The target was the anti-sigma factor antagonist from Solirubrobacter.

Target sequence: MAAIERFSTASRRIGETTHIEVHGELDCSTVPWLEGRMDAVLHDGHGPVVLDLSDLRFMDVSGLRLAVRLKARAQLHGVDLSLMEGPAPVERVFELTGMRPYVPRTARR

Starting nanobody (VHH), numbered sequentially along the chain: QVQLVETGGGLVQPGGSLRLSCTASGFTGIKFQETWYRQAPGKQRELVAVIIVIWGDTNYTDSVRGRFTISRDNTKNMVYLQMNSLKPEDTAVYYCNVNDGDSWGQGTQVTVSS

Predicted complex (target, then binder):
């Protein structure tokens, strides 16, 4: 159960939109779990997808790299993928790397 | 002021290969991603391949996966599209792009016919 306490996802459908909530820590040891989940969601895509980072405790550069890959993959599959803004520690990663203008996120509630 | 120039297109038989090249002059800032698009007559422009410049990650649309390879030469600051096992449905004008910007080159014609 190496990743369960450190990382989890929850999925729900709201109208045509699939909402994927991400919890815990997103780093090199947990990125493969999210990538696998999102690959399946994007491949079978039946509408817009929201990747919700707002409940993450932590994200490092490997998580940022995954977010960038997923945007590109969604674009290639013709799927509308939106990323919801994470808490301040997560958003700091986008700022410190200079990636904020290149990876848009929607504001948190 | 970004000026994109695509080269390497041509006429080939099915199963043939071509290598496309792209230069982007006048670009300022960070190249975050580079892309190849294609447009067949009467169709919308479609994304074919992506490279994320800072990490080297690549991805492809399903119809070309395993046949096309996007790459770049960091020394020459050029991006390439190696196209193998070409099919008639690959016939299109191919365009490169930087950061999904508004600037487009003239493209390079690829024609695959028996």
């Amino acid at each position: 159960m190496a990743a369960i306490e450190r990382f989890s996802t929850a999925s729900r459908r709201i109208g045509e939109t699939t909402h994927i909530e991400v919890h815990g820590e997103l780093d090199c040891s947990t990125v493969p779990w999210l990538e696998g989940r999102m690959d399946a969601v994007l491949h079978d895509g039946h509408g817009p997808v929201v990747l919700d980072l707002s409940d993450l405790r932590f994200m490092d550069v490997s998580g940022l790299r995954l977010a960038v890959r997923l945007k590109a993959r969604a674009q290639l599959h013709g799927v509308d993928l939106s990323l919801m803004e994470g808490p301040a520690p997560v958003e700091r990663v986008f700022e410190l790397t200079g990636m904020r203008p290149y990876v848009p996120r929607t504001a948190r509630r | 002021q970004v000026q994109l120039v695509e080269t390497g297109g041509g006429l080939v038989q099915p199963g043939g290969s071509l290598r496309l090249s792209c230069t982007a002059s006048g670009f300022t800032g960070i190249k975050f991603q580079e892309t190849w698009y294609r447009q067949a007559p009467g169709k919308q422009r479609e994304l074919v391949a992506v490279i994320i410049v800072i990490w080297g990650d690549t991805n492809y649309t399903d119809s070309v996966r395993g046949r096309f390879t996007i790459s770049r030469d960091n020394t020459k600051n050029m991006v390439y599209l190696q196209m193998n096992s070409l099919k008639p449905e690959d016939t299109a004008v191919y365009y490169c792009n930087v950061n999904d910007g508004d600037s487009w080159g003239q493209g390079t014609q690829v024609t695959v016919s028996s």

All structures and binding effects described here were computed, and only experiments could confirm them.

## Variant 1: I54L

I54L, in the binder's CDR2, reduced predicted binding, so the starting design remained the parent. I54 had rested against target M99, and the variant could not be placed on the target reliably. Leucine keeps the size and hydrophobicity of isoleucine and only moves the branch point, so the contacts offered no clear explanation.

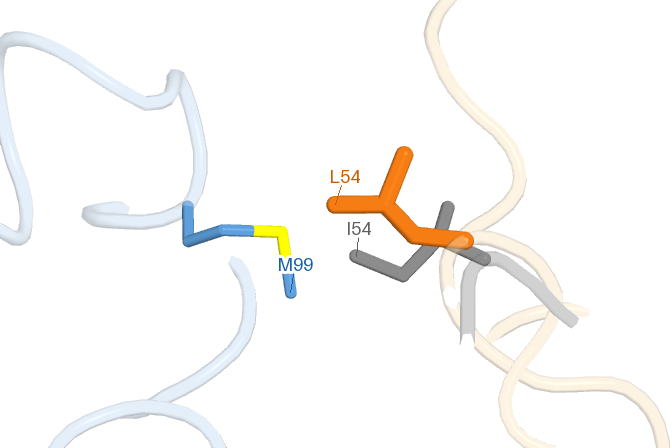
I54L beside target M99, with the old side chain in gray, the new one in orange and the target in blue. These views use one predicted model apiece and draw its polar contacts as dashes; the text goes by what most predictions agree on, which may be fewer bonds.

## Variant 2: D100G

Predicted binding was reduced by D100G in CDR3, and the substitution was dropped. The parent's D100 had formed a hydrogen bond with target Q75. Glycine has no side chain to make that bond and also loosens the backbone, either of which might explain why no dependable complex emerged.

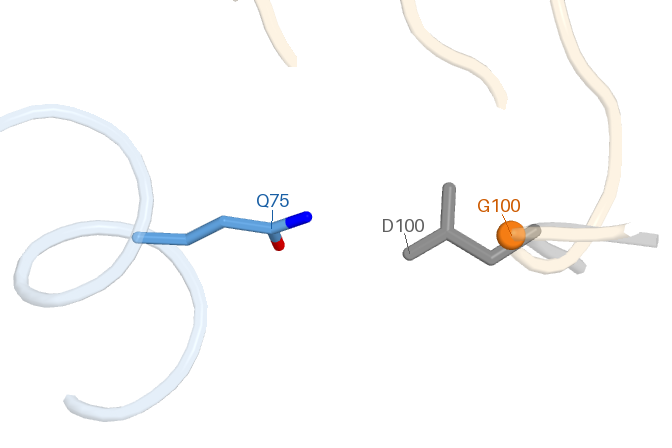
D100G shown with target Q75.

## Variant 3: F32I

The CDR1 substitution F32I left predicted binding essentially unchanged and was not adopted. F32 had lain against target V68, M99, Y102 and V103, whereas the smaller isoleucine reached only M99 and Y102. The aromatic ring and its extra reach therefore seemed dispensable in this parent.

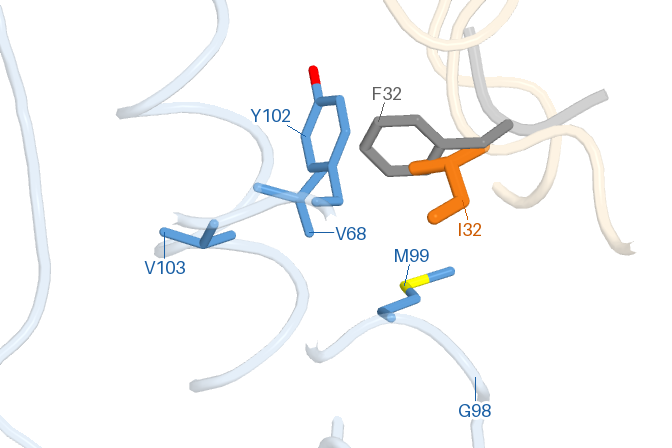
F32I among target V68, G98, M99, Y102 and V103.

## Variant 4: F32H+N59R

Combining F32H in CDR1 with N59R in CDR2 reduced predicted binding, and neither was kept. Histidine put a more polar ring where F32 had met the hydrophobic patch around target M99 and Y102. Arginine replaced an asparagine that had touched target L76, adding positive charge near an arginine-rich helix. The variant's placement was uncertain, and either change could have been responsible.

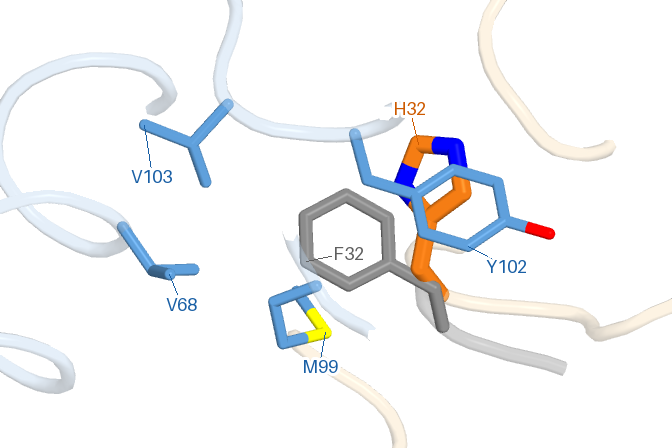
F32H with target V68, M99, Y102 and V103.

## Variant 5: D100S

With D100S in CDR3, predicted binding was reduced and the parent stood. No trustworthy binding mode was found. Serine can form hydrogen bonds, but it is shorter than aspartate and uncharged, so it may have been unable to maintain the link to target Q75.

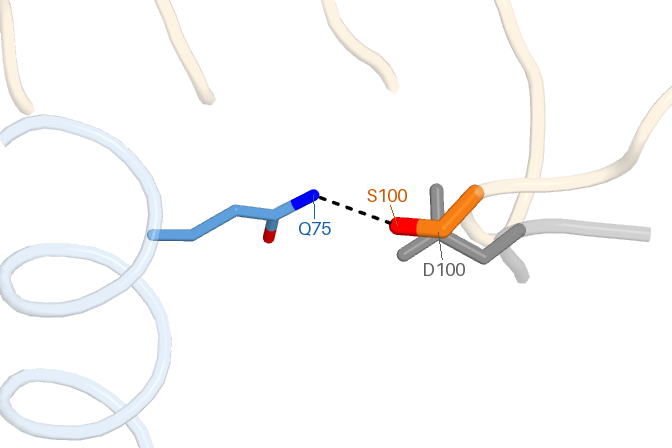
D100S next to target Q75.

## Variant 6: W55Y+D57I

The CDR2 pair W55Y+D57I reduced predicted binding and was set aside. In the parent, W55 had covered target L64, R65, V68 and M99, while D57 had formed salt bridges with target R65 and R69. Tyrosine offered a smaller ring with a polar hydroxyl, and isoleucine could not pair with either charge. The variant had no reliable position on the target, and the two effects could not be separated.

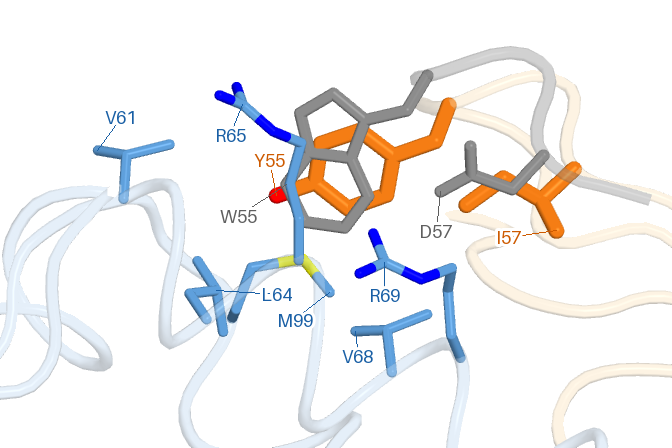
W55Y+D57I with target V61, L64, R65, V68, R69 and M99.

## Variant 7: D57W

D57W in CDR2 also reduced predicted binding, leaving the starting design as the parent. A bulky neutral ring replaced the carboxylate that had paired with target R65 and R69, and the complex could no longer be modelled with confidence. Lost charge pairing was a plausible cause, perhaps compounded by crowding.

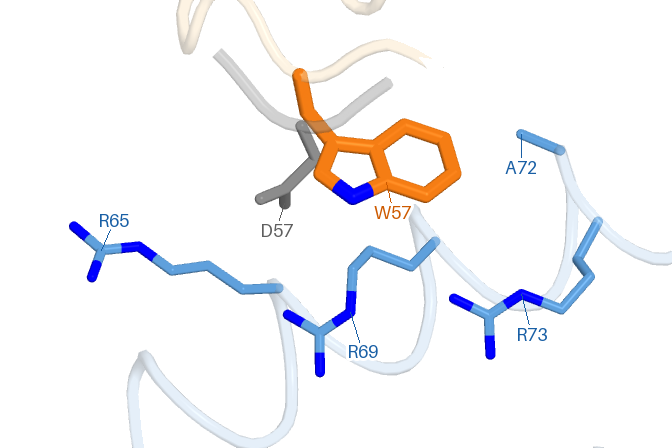
D57W alongside target R65, R69, A72 and R73.

## Variant 8: N59H

N59H in CDR2 greatly improved predicted binding, and this variant became the parent. Asparagine had touched target L76, whereas histidine lay against R69 and A72, further along the same helical face. Its flat ring may have suited the small alanine and the aliphatic stretch of the arginine, without necessarily adding positive charge.

The interface also shifted elsewhere. Binder F32 gained target P101 and lost V68, and binder Q33 and I52 both came against target Y102. Binder V50 left target A72, and binder D57 no longer lay against target R69. Part of the benefit may thus have come from a broader change in fit.

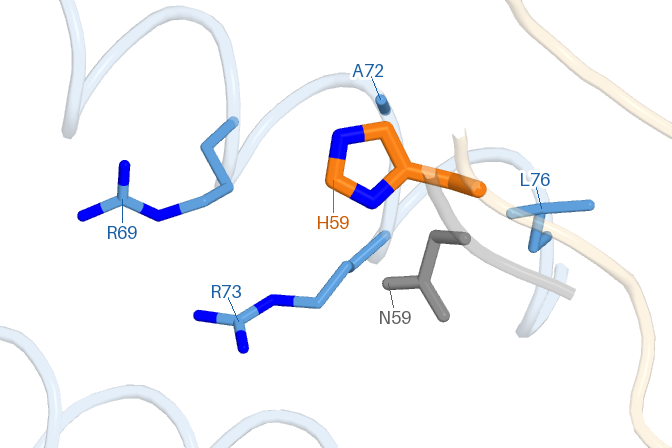
N59H with target R69, A72, R73 and L76.

## Variant 9: W55F

Predicted binding improved with W55F in CDR2, which was carried forward alongside H59. Phenylalanine kept the tryptophan's contacts with target L64, R65 and V68 and added V61, suggesting that a compact, nonpolar ring fitted this largely hydrophobic stretch of helix better. Elsewhere, binder D100 gained a hydrogen bond to target Q75, as seen in the starting design, while binder V50 lost contact with target L76.

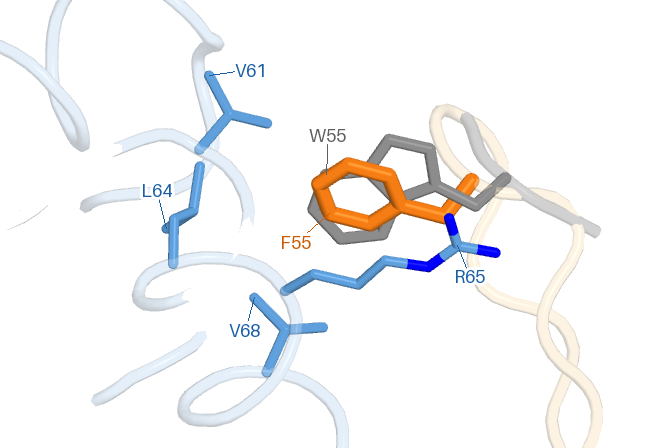
W55F against target V61, L64, R65 and V68.

## Variant 10: F32R+I54L

Together, F32R in CDR1 and I54L in CDR2 improved predicted binding, and both entered the parent. R32 preserved the contacts with target M99, P101 and Y102 and added a hydrogen bond to the backbone of G98, in a target loop. Arginine can do both because its long aliphatic stem ends in a hydrogen-bond donor.

L54 touched target T97 and M99, just as I54 had in this parent, and binder V50 regained target L76. The new hydrogen bond was a plausible source of the gain, especially as I54L alone had been unfavorable in the starting design. However, neither substitution was tried singly in this background, so the credit stayed with the pair.

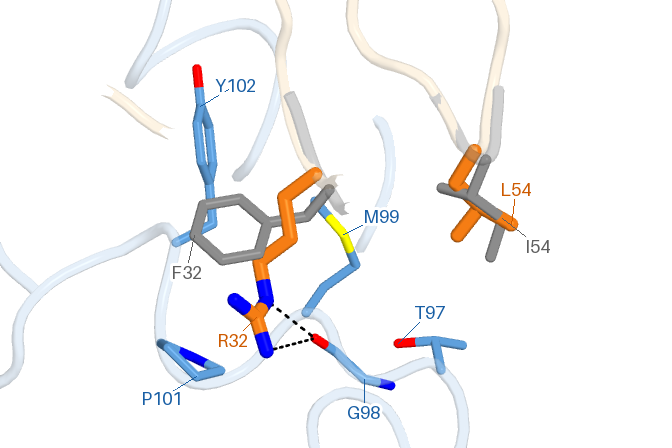
F32R+I54L with target T97, G98, M99, P101 and Y102.

## Variant 11: D100Y

D100Y in CDR3 sharply reduced predicted binding and was discarded. Tyrosine lay against target K71 and Q75 but lacked the aspartate's hydrogen bond to Q75. In CDR1, R32 lost both its bond to target G98 and its contact with M99, while the hydrogen bond from Q33 to target Y102 moved to that residue's backbone. Binder V50 and F55 gained contacts with target A72 and M99, respectively, but the added packing apparently could not offset the disturbed polar interactions.

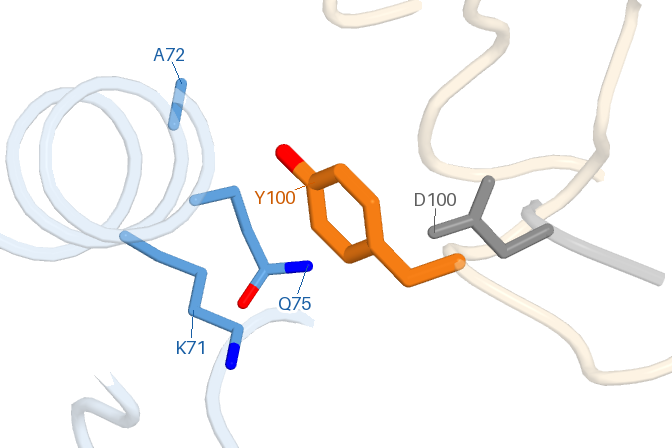
D100Y near target K71, A72 and Q75.

## Variant 12: R32V

Predicted binding was greatly reduced by R32V in CDR1, so the parent kept its arginine. Valine still touched target M99 and Y102, but it lost P101 and could not form the side-chain hydrogen bond to the G98 backbone. This single substitution supported the view that the reach and polar tip of R32 mattered here.

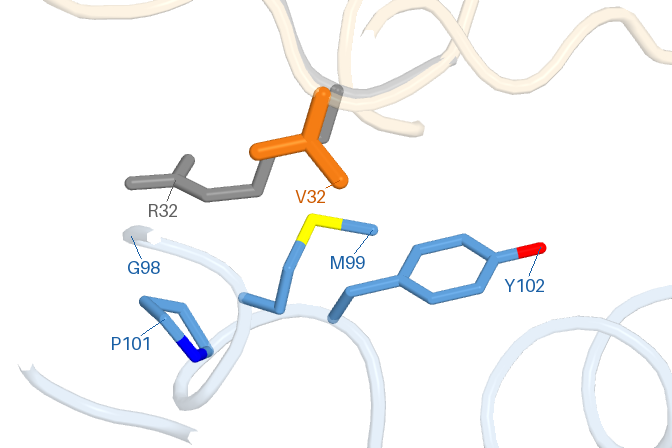
R32V with target G98, M99, P101 and Y102.

## Variant 13: F55P

A large reduction in predicted binding followed F55P in CDR2, which was not retained. F55 had spanned target V61, L64, R65 and V68, and without it no convincing complex was obtained. Proline probably could not cover that surface, and its constrained backbone may also have distorted the loop.

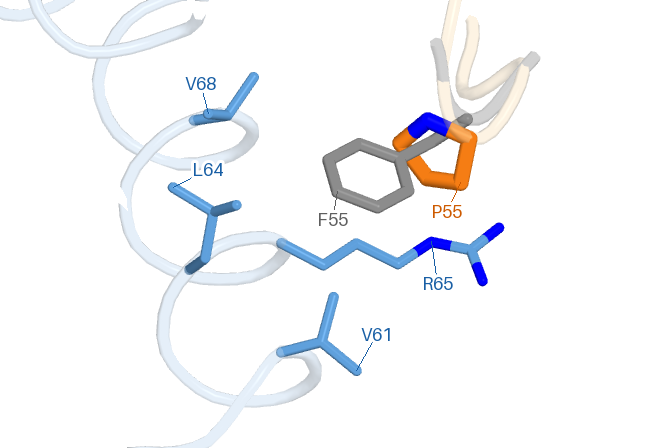
F55P laid onto the parent's pose, with target V61, L64, R65 and V68.

## Variant 14: V50A+F55W

V50A+F55W, both in CDR2, reduced predicted binding, and the parent was kept. V50 had touched target L76, but the shorter alanine made no consistent contact. Tryptophan retained target L64, R65 and V68 while losing V61, and binder L54 lost target T97. The result agreed with the earlier preference for phenylalanine at position 55, although the share due to V50A remained unknown.

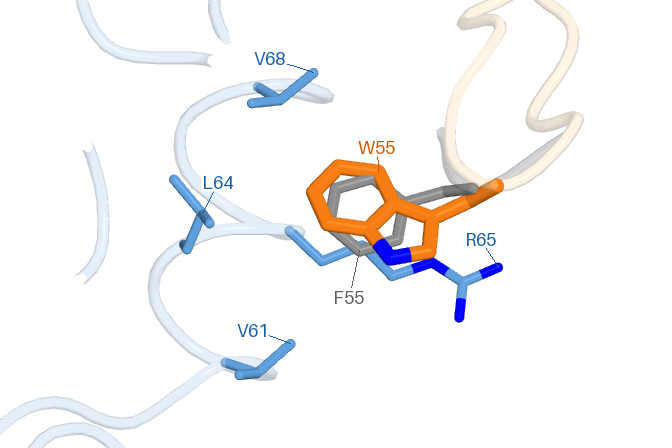
F55W beside target V61, L64, R65 and V68.

## Variant 15: R32V+H59N

Pairing R32V in CDR1 with H59N in CDR2 strongly reduced predicted binding, and neither was carried forward. V32 again lacked the bond to target G98 and the contact with P101. N59 returned to target L76 in place of R69 and A72. Binder D57 came back against target R69, and binder L54 lost target T97. Earlier single substitutions suggested that both changes were unfavorable, though R32V alone had already caused a large predicted loss.

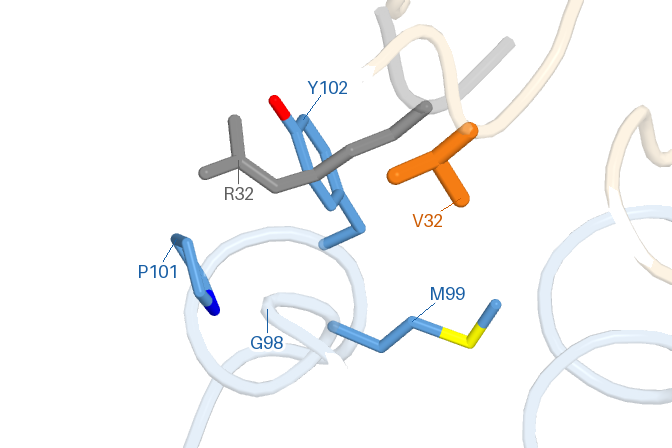
R32V among target G98, M99, P101 and Y102.

## Variant 16: D57Q

D57Q in CDR2 reduced predicted binding and was not adopted. The aspartate's salt bridge with target R65 gave way to a hydrogen bond from glutamine to the R65 backbone. A neutral polar contact appeared to be an incomplete replacement for charge pairing, consistent with the other variants that removed D57.

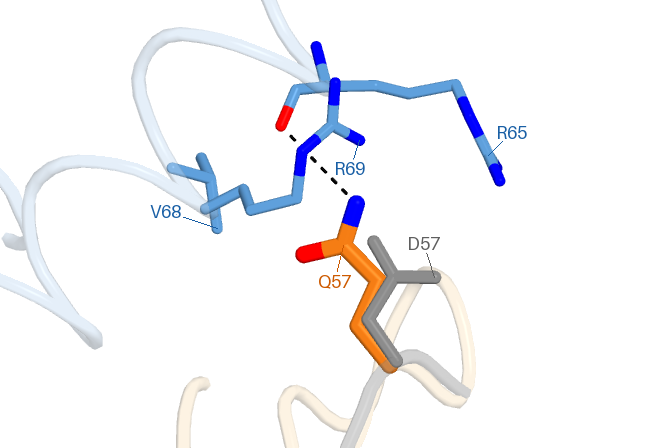
D57Q with target R65, V68 and R69.

## The final design and what the target favored

The best design was variant 10, carrying F32R+I54L+W55F+N59H. Its predicted binding was greatly improved over the start, and its interface was modelled with confidence.

Final sequence: QVQLVETGGGLVQPGGSLRLSCTASGFTGIKRQETWYRQAPGKQRELVAVIIVLFGDTHYTDSVRGRFTISRDNTKNMVYLQMNSLKPEDTAVYYCNVNDGDSWGQGTQVTVSS

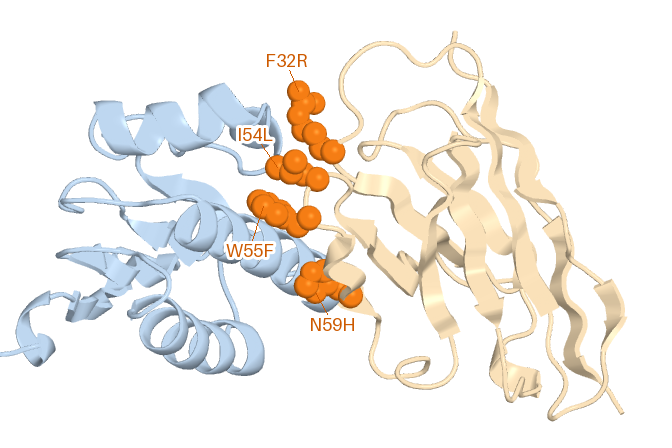
The whole final complex, with the target in pale blue, the binder in pale orange and the side chains that differ from the start as orange spheres.

Along the target's helical face from V61 to L76, the predictions favored phenylalanine at binder position 55 for the patch of V61, L64, R65 and V68, aspartate at 57 to pair with R65, and histidine at 59 against R69 and A72. They also favored aspartate at binder position 100, which joined framework Y37 in hydrogen bonding to target Q75. Binder L47, V50 and I52 supplied hydrophobic packing around target L76 and V68, although none was varied alone.

On the target's patch from T97 to Y102, the predictions favored arginine at binder position 32, long enough to lie against M99, P101 and Y102 while bonding to the G98 backbone. Binder Q33 engaged target Y102, and binder L54 covered target T97 and M99, with no evidence that leucine itself was better than isoleucine.

The predictions argued against removing the negative charge at binder position 57 or 100, shortening R32 to valine, returning H59 to asparagine, or replacing F55 with proline or tryptophan. Overall, they favored compact rings on the helix with the polar anchors intact, and bulky aromatics were poor substitutes for either aspartate.